# Side-chain replacements in a nanobody designed against a DUF2750 protein

The target was a DUF2750 domain-containing protein from Bacteroidota.

Target sequence: MTHKVPFEDRLAHFISEVSQHKEIWLLQADSGMFAMLEDDNDQSYLPVWALESEAGDAISGDWLDYAPEKMDLREFNQWMHELDEDGILIGVSPDENGKVLPFKGEVLRKMLEIAVRNE

Starting nanobody binder, numbered sequentially along the chain: QVQLQESGGGLVQAGGSLRLSCAASGYTFSDRFDGWYRQAPGKEREFVAAIFFGDDTYYADSVKGRFTISRDNAKNTVYLQMNSLKPEDTAVYYCAAFLLRRSPRFYWGQGTQVTVSS

Predicted structure:
Amino acid sequence: MTHKVPFEDRLAHFISEVSQHKEIWLLQADSGMFAMLEDDNDQSYLPVWALESEAGDAISGDWLDYAPEKMDLREFNQWMHELDEDGILIGVSPDENGKVLPFKGEVLRKMLEIAVRNE
Amino acid sequence: QVQLQESGGGLVQAGGSLRLSCAASGYTFSDRFDGWYRQAPGKEREFVAAIFFGDDTYYADSVKGRFTISRDNAKNTVYLQMNSLKPEDTAVYYCAAFLLRRSPRFYWGQGTQVTVSS
Repeated sequence: MTHKVPFEDRLAHFISEVSQHKEIWLLQADSGMFAMLEDDNDQSYLPVWALESEAGDAISGDWLDYAPEKMDLREFNQWMHELDEDGILIGVSPDENGKVLPFKGEVLRKMLEIAVRNE
Repeated sequence: QVQLQESGGGLVQAGGSLRLSCAASGYTFSDRFDGWYRQAPGKEREFVAAIFFGDDTYYADSVKGRFTISRDNAKNTVYLQMNSLKPEDTAVYYCAAFLLRRSPRFYWGQGTQVTVSS
């Protein structure tokens, strides 16, 4: 679903869905480890999706042993604080090449908080 | 009604610099982010830079270190300083404002042409 969708539509879609359902989707292995991305500069990203189907569509390659995992927004907001302390960015809606819409956890949390409140 | 107006585009030699401006009007939201996007002929519009909440900035890998986004809230204006320009930077540059709501909405400028000659 994120394949060939313009950047602006991917971000708007993510914010709209997550602010309404108050859940985000990740990929998690049986070991309990969450899927992570790393760029050529050793920057780590936690990939997230708005919908289970979108997370499921991303299962390929190194992630073949992963499954979609739901996290409620309240729990995710708390975790984003810890991710910020560890220097891990949130990678919103990865494309087929692993390119993400990157955000600091505190920025994404604030965006979602504002979106929920302004409805 | 939100209106965004870009200026500062033009023709420049490789290695040169340009500063784009985007003046916003008809907009009273304090909670938004602003960004710059570009579209080269025959290509999809791509993200260039964004600024959130005054200080948090993000850049596409292809422009990191060469471009700087900034915002003057008093003038309701967003800037893109483009240094070390390359022919690959040739595109129409659009500014955008993203209003943070449960039903988020982008507002786009008309675009300004940037042409970098070798």

Every structure and every verdict on binding here came from computation rather than experimental measurement.

## CDR1 and CDR2 at the C-terminal helix

Trial 1, D31Y in CDR1, was computed to be unfavorable relative to the starting design, which remained the baseline. The binder's D31 had rested against target I114 in the C-terminal helix. The variant could not be placed reliably, so poor accommodation of the larger ring was only a possible explanation.

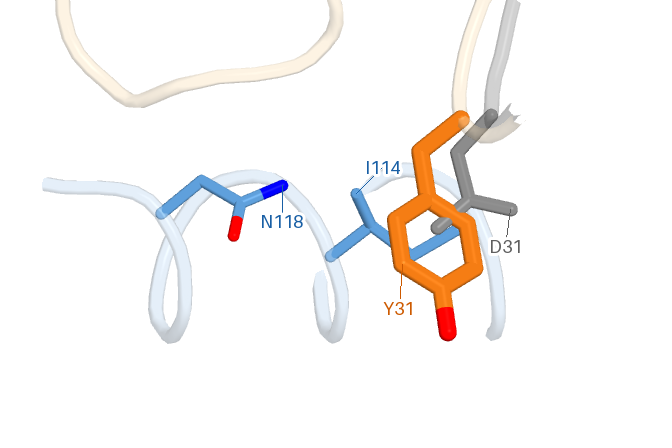
D31Y near target I114 and N118, with the old side chain in gray, the new one in orange and target residues in blue. These views use one predicted model apiece and draw its polar contacts as dashes; the text goes by what most predictions agree on, which may be fewer bonds.

In trial 2, the CDR2 replacement F52M was computed to be unfavorable and was dropped. The binder's F52 had lain against a hydrophobic patch formed by target F103, V107 and M111, whereas the variant's position was uncertain. Methionine is also nonpolar, but its flexible chain may have been a poor substitute for a flat ring.

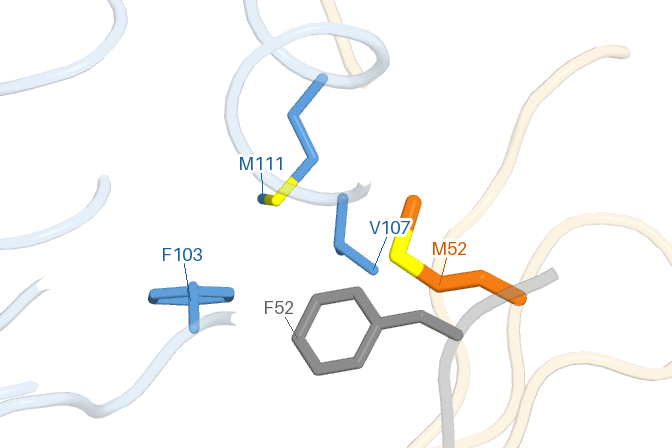
F52M with target F103, V107 and M111.

## The CDR3 loop

Trial 3 combined R101S, R102E and P104L in CDR3 and was computed to be neutral, leaving the baseline in place. Binder R101 had only grazed target I15, A115 and N118. Binder R102 had hydrogen-bonded through the backbone to target S16 and contacted Q20 and E119, while binder P104 had covered target A12, I15 and S16. No dependable binding mode emerged, so the contacts could not explain why such different side chains were tolerated.

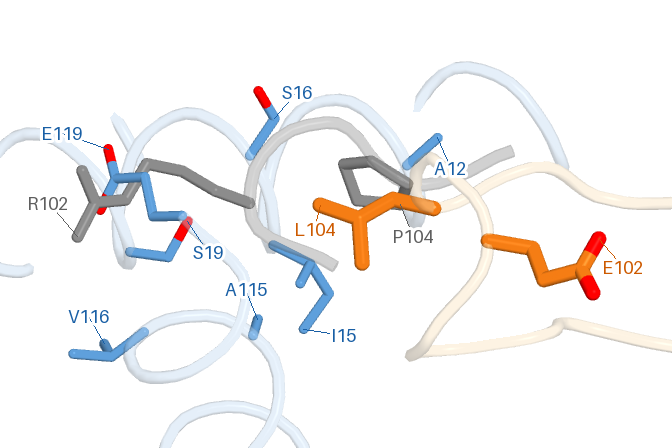
P104L and R102E with target A12, I15, S16, S19, A115, V116 and E119.

L100W, the CDR3 replacement in trial 4, was computed to be unfavorable and was not kept. The binder's leucine had fitted against target M111 and I114 and made a backbone hydrogen bond to N118. The variant's placement was unresolved, but the bulky indole may have disturbed this fit along the helix.

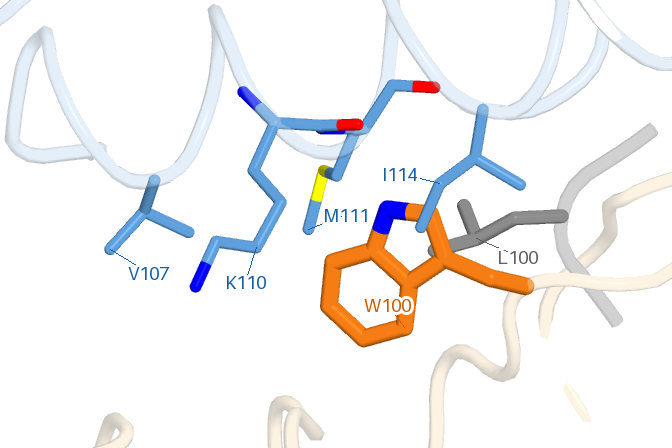
L100W with target V107, K110, M111 and I114.

Trial 5 introduced R102Q alone, which was computed to be neutral and was not adopted. The glutamine merely brushed target N118, giving up the arginine's contacts with S16, Q20 and E119, and binder P104 lost touch with target A12. Those contacts apparently contributed little in this baseline.

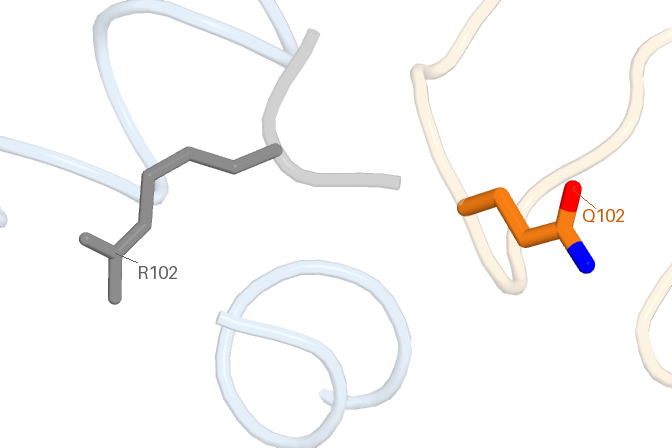
R102Q, with the old binder laid onto the new pose and no target residue close enough to be drawn.

## CDR2 and the middle of CDR3

Together, the CDR2 replacements F52W, F53W and Y58K were computed to be unfavorable in trial 6, and the baseline stood. Binder F52 had contacted target F103, V107 and M111; binder F53 had contacted target K110, M111 and I114; and binder Y58 had lain on target P102 and F103. The variant had no well-defined pose. Crowding by adjacent indoles, or a lysine placed near target K104, might have contributed, but no single replacement could be blamed.

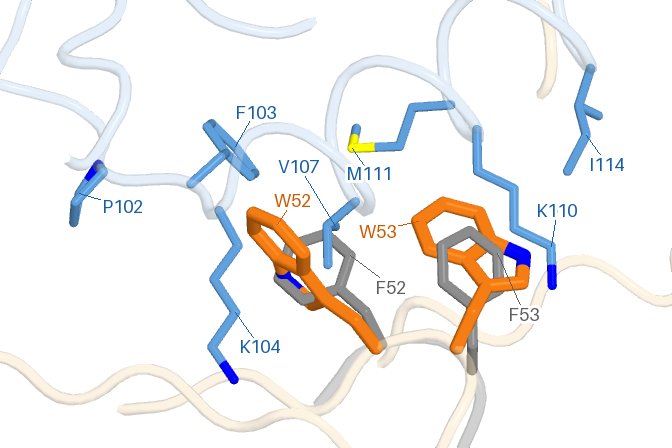
F52W and F53W, with the variant laid onto the earlier design's pose, beside target P102, F103, K104, V107, K110, M111 and I114.

In trial 7, S103T in CDR3 was computed to be neutral and was set aside. Neither serine nor threonine at this binder position touched the target consistently, so the extra methyl group presumably had nothing to engage.

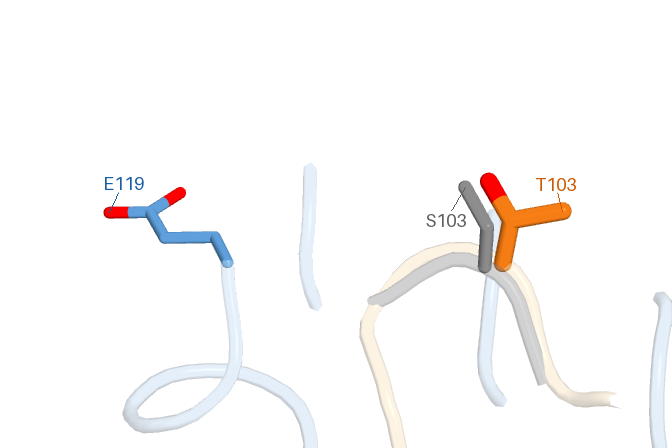
S103T with target E119.

Trial 8 made the CDR2 replacement D56N, which was also computed to be neutral and left the baseline unchanged. The asparagine retained the contact with target V107 but, being uncharged, lost the salt bridge to target K104. Meanwhile, target F7 exchanged a contact with binder Y37 for one with binder F52. The salt bridge seemed dispensable here, perhaps because water competes with exposed ion pairs.

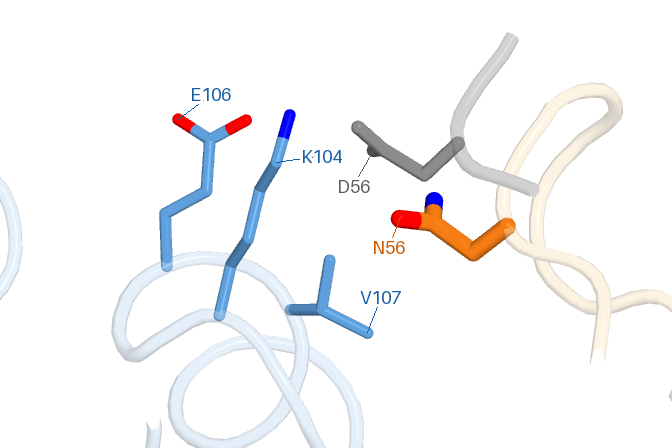
D56N with target K104, E106 and V107.

For R101Y in CDR3, trial 9, the effect was computed to be negligible, and arginine was retained. Light contacts with target I15, A115 and N118 narrowed to a light contact with N118. Binder D56 also drew away from target V107, and binder P104 from target A12. The ring apparently found no surface to cover.

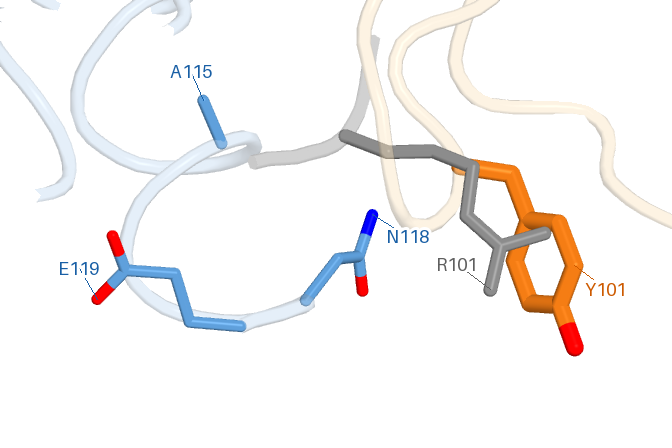
R101Y with target A115, N118 and E119.

Y58N in CDR2 was computed to be neutral in trial 10 and was not carried forward. The binder's tyrosine had rested on target strand residues P102 and F103. The result suggested that the ring was not essential, although the variant's uncertain placement left the asparagine's role unknown.

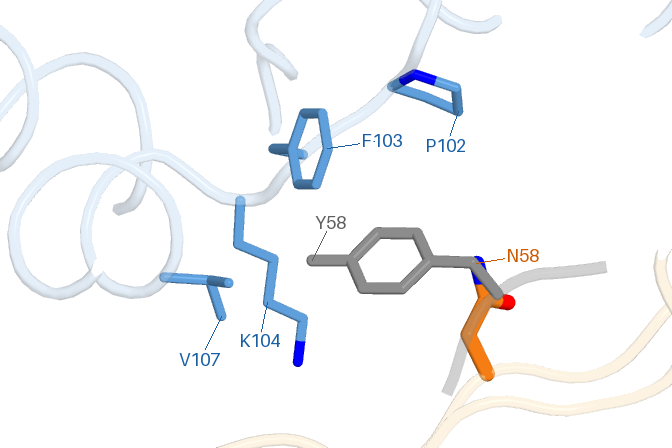
Y58N with target P102, F103, K104 and V107.

Trial 11 joined F52Y and Y58Q in CDR2 with F106Y in CDR3. The combination was computed to be strongly favorable and became the baseline. Binder Y52 preserved the phenylalanine's contacts with target F103, V107 and M111. Binder Q58 traded ring packing on target P102 and F103 for a hydrogen bond to the P102 backbone, a natural partner for an amide. Binder Y106 kept the contact with target E8 and added L11, while binder P104 lost target A12. The new hydrogen bond and wider helix coverage were plausible contributors, but none of these replacements was tested alone.

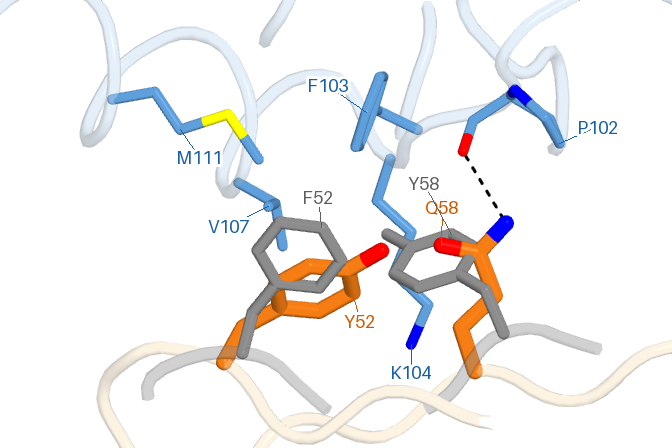
F52Y and Y58Q with target P102, F103, K104, V107 and M111.

## The helical face and the loops over it

In trial 12, F33Y in CDR1 was computed to be strongly unfavorable and was discarded. In the new baseline, binder F33 bridged target L11 and M111, one from each helix. The variant yielded no trustworthy pose. The added hydroxyl may have lacked room or a hydrogen-bonding partner among these nonpolar side chains.

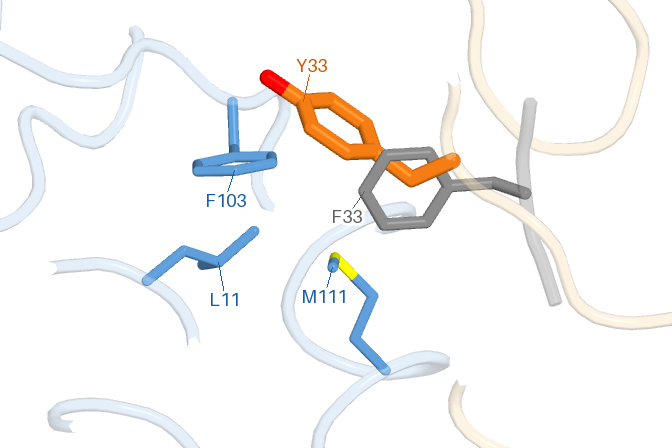
F33Y with target L11, F103 and M111.

The CDR3 replacement S103P, trial 13, was computed to be favorable and entered the baseline. Like the serine, the proline made no persistent contact with the target, but neighboring binder R102 gained a salt bridge to target E119. Proline restricts the backbone in a way that serine and threonine do not, so it may have held the loop in a shape suited to that pairing.

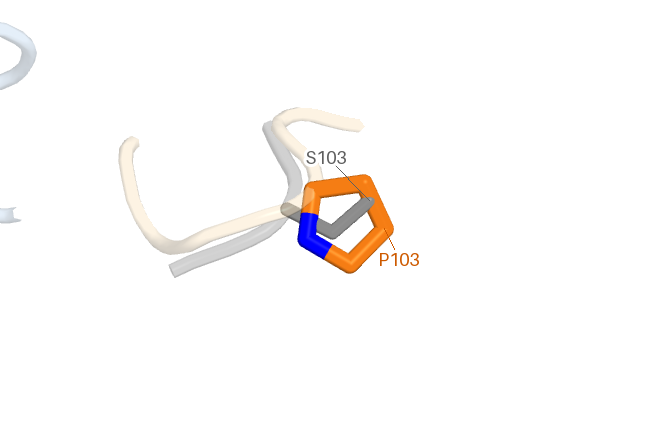
S103P, with no target residue close enough to be drawn.

Trial 14, P104D in CDR3, was computed to be strongly unfavorable, so proline stayed. Binder P104 had sat against target I15 and S16 in the N-terminal helix, and the variant could not be positioned with confidence. Because leucine had been tolerated within the trial 3 combination, on an earlier baseline, a charge beside hydrophobic I15 seemed a likelier cause than loss of the proline ring alone.

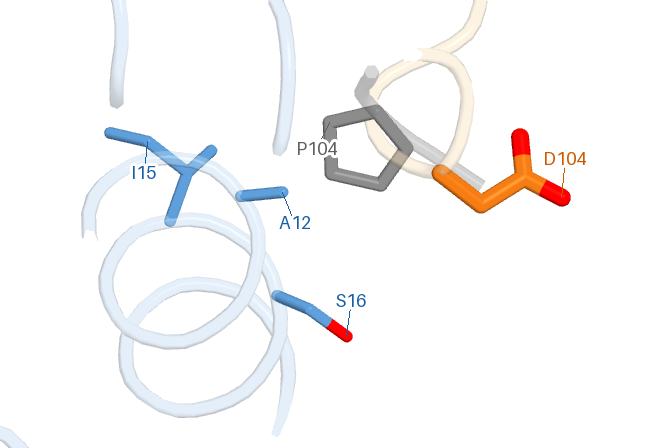
P104D with target A12, I15 and S16.

F53W in CDR2, made alone in trial 15, was computed to be favorable and was added to the baseline. The tryptophan contacted the same target residues as the phenylalanine, K110, M111 and I114, and binder D56 regained its salt bridge to target K104, which had lapsed. The broader ring probably covered this stretch of helix more fully. The same replacement had featured in trial 6, but with different neighbors at binder positions 52 and 58, showing how a combination can obscure a useful change.

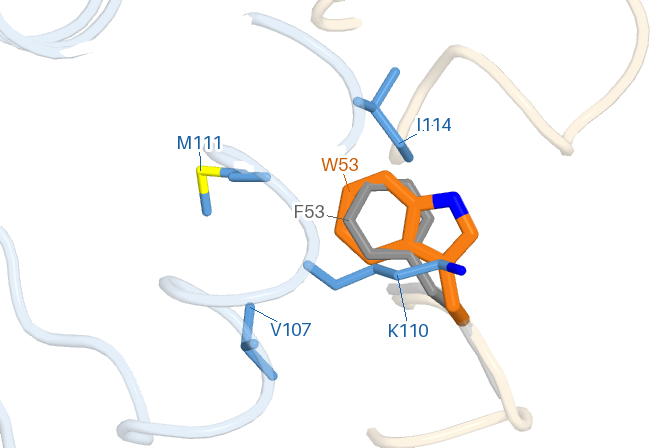
F53W with target V107, K110, M111 and I114.

In trial 16, the CDR3 set L100Y, R102Y and Y106L was computed to be strongly unfavorable and was rejected. It altered binder L100, which had engaged target M111, I114 and N118; binder R102, which had paired with target E119; and binder Y106, which had spanned target F7, E8 and L11. The variant's binding mode was indeterminate. A ring at position 100 echoed trial 4, but the lost charge and the smaller residue at 106 could equally have mattered.

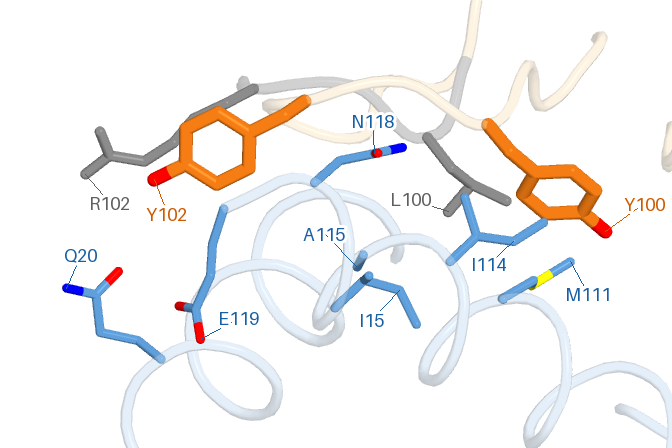
L100Y and R102Y with target I15, Q20, M111, I114, A115, N118 and E119.

Trial 17 made F98V in CDR3, which was computed to be strongly unfavorable and was not retained. The binder's phenylalanine had covered target L11, A12 and I15. No reliable pose was obtained with valine, which is hydrophobic but was probably too short to span that surface.

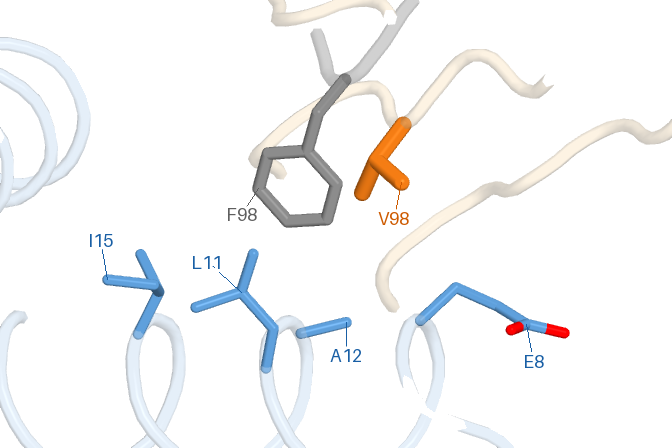
F98V with target E8, L11, A12 and I15.

## The interface as a whole

The best design was the baseline from trial 15, carrying F52Y, F53W, Y58Q, S103P and F106Y. It was computed to be far more favorable than the start and had a confidently predicted interface.

Best design: QVQLQESGGGLVQAGGSLRLSCAASGYTFSDRFDGWYRQAPGKEREFVAAIYWGDDTQYADSVKGRFTISRDNAKNTVYLQMNSLKPEDTAVYYCAAFLLRRPPRYYWGQGTQVTVSS

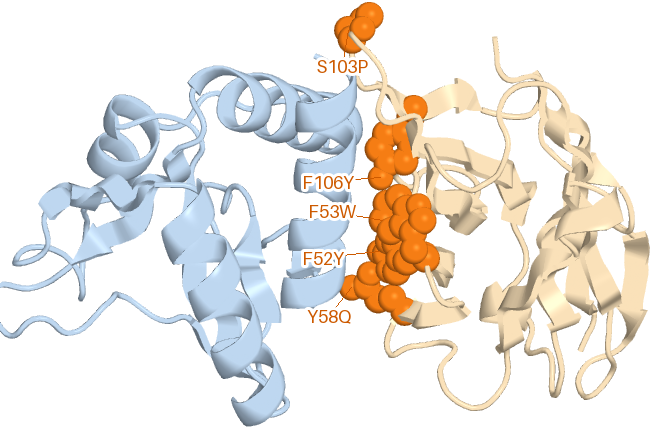
The whole final complex, with the target in pale blue, the binder in pale orange and side chains that differ from the start as orange spheres.

The predictions favored aromatic and nonpolar coverage of the target's two helices. On the N-terminal helix, binder F98 covered target L11, A12 and I15, binder P104 met target I15 and S16, and binder Y106 spanned target F7, E8 and L11. Binder framework residues Y37 and W108 also lay on target F7. Binder F33 linked the helices through target L11 and M111. Along the C-terminal helix, the predictions favored a broad ring at binder 53, over target K110, M111 and I114, and leucine at binder 100. A six-membered ring suited binder 52, beside target F103 and V107.

Polar contacts completed the modelled interface: binder Q58 with the backbone of target P102, binder D61 with target N41, binder D56 with target K104, and binder R102 with target E119. The charges at binder 56 and 102 had been replaceable in the starting design, as had R101. Proline was favored at binder 103, probably for loop shape.

The predictions argued most strongly against a hydroxyl on binder F33, an aspartate at binder 104 and a small side chain at binder 98. They also disfavored tyrosine at binder 31, methionine at binder 52 and tryptophan at binder 100.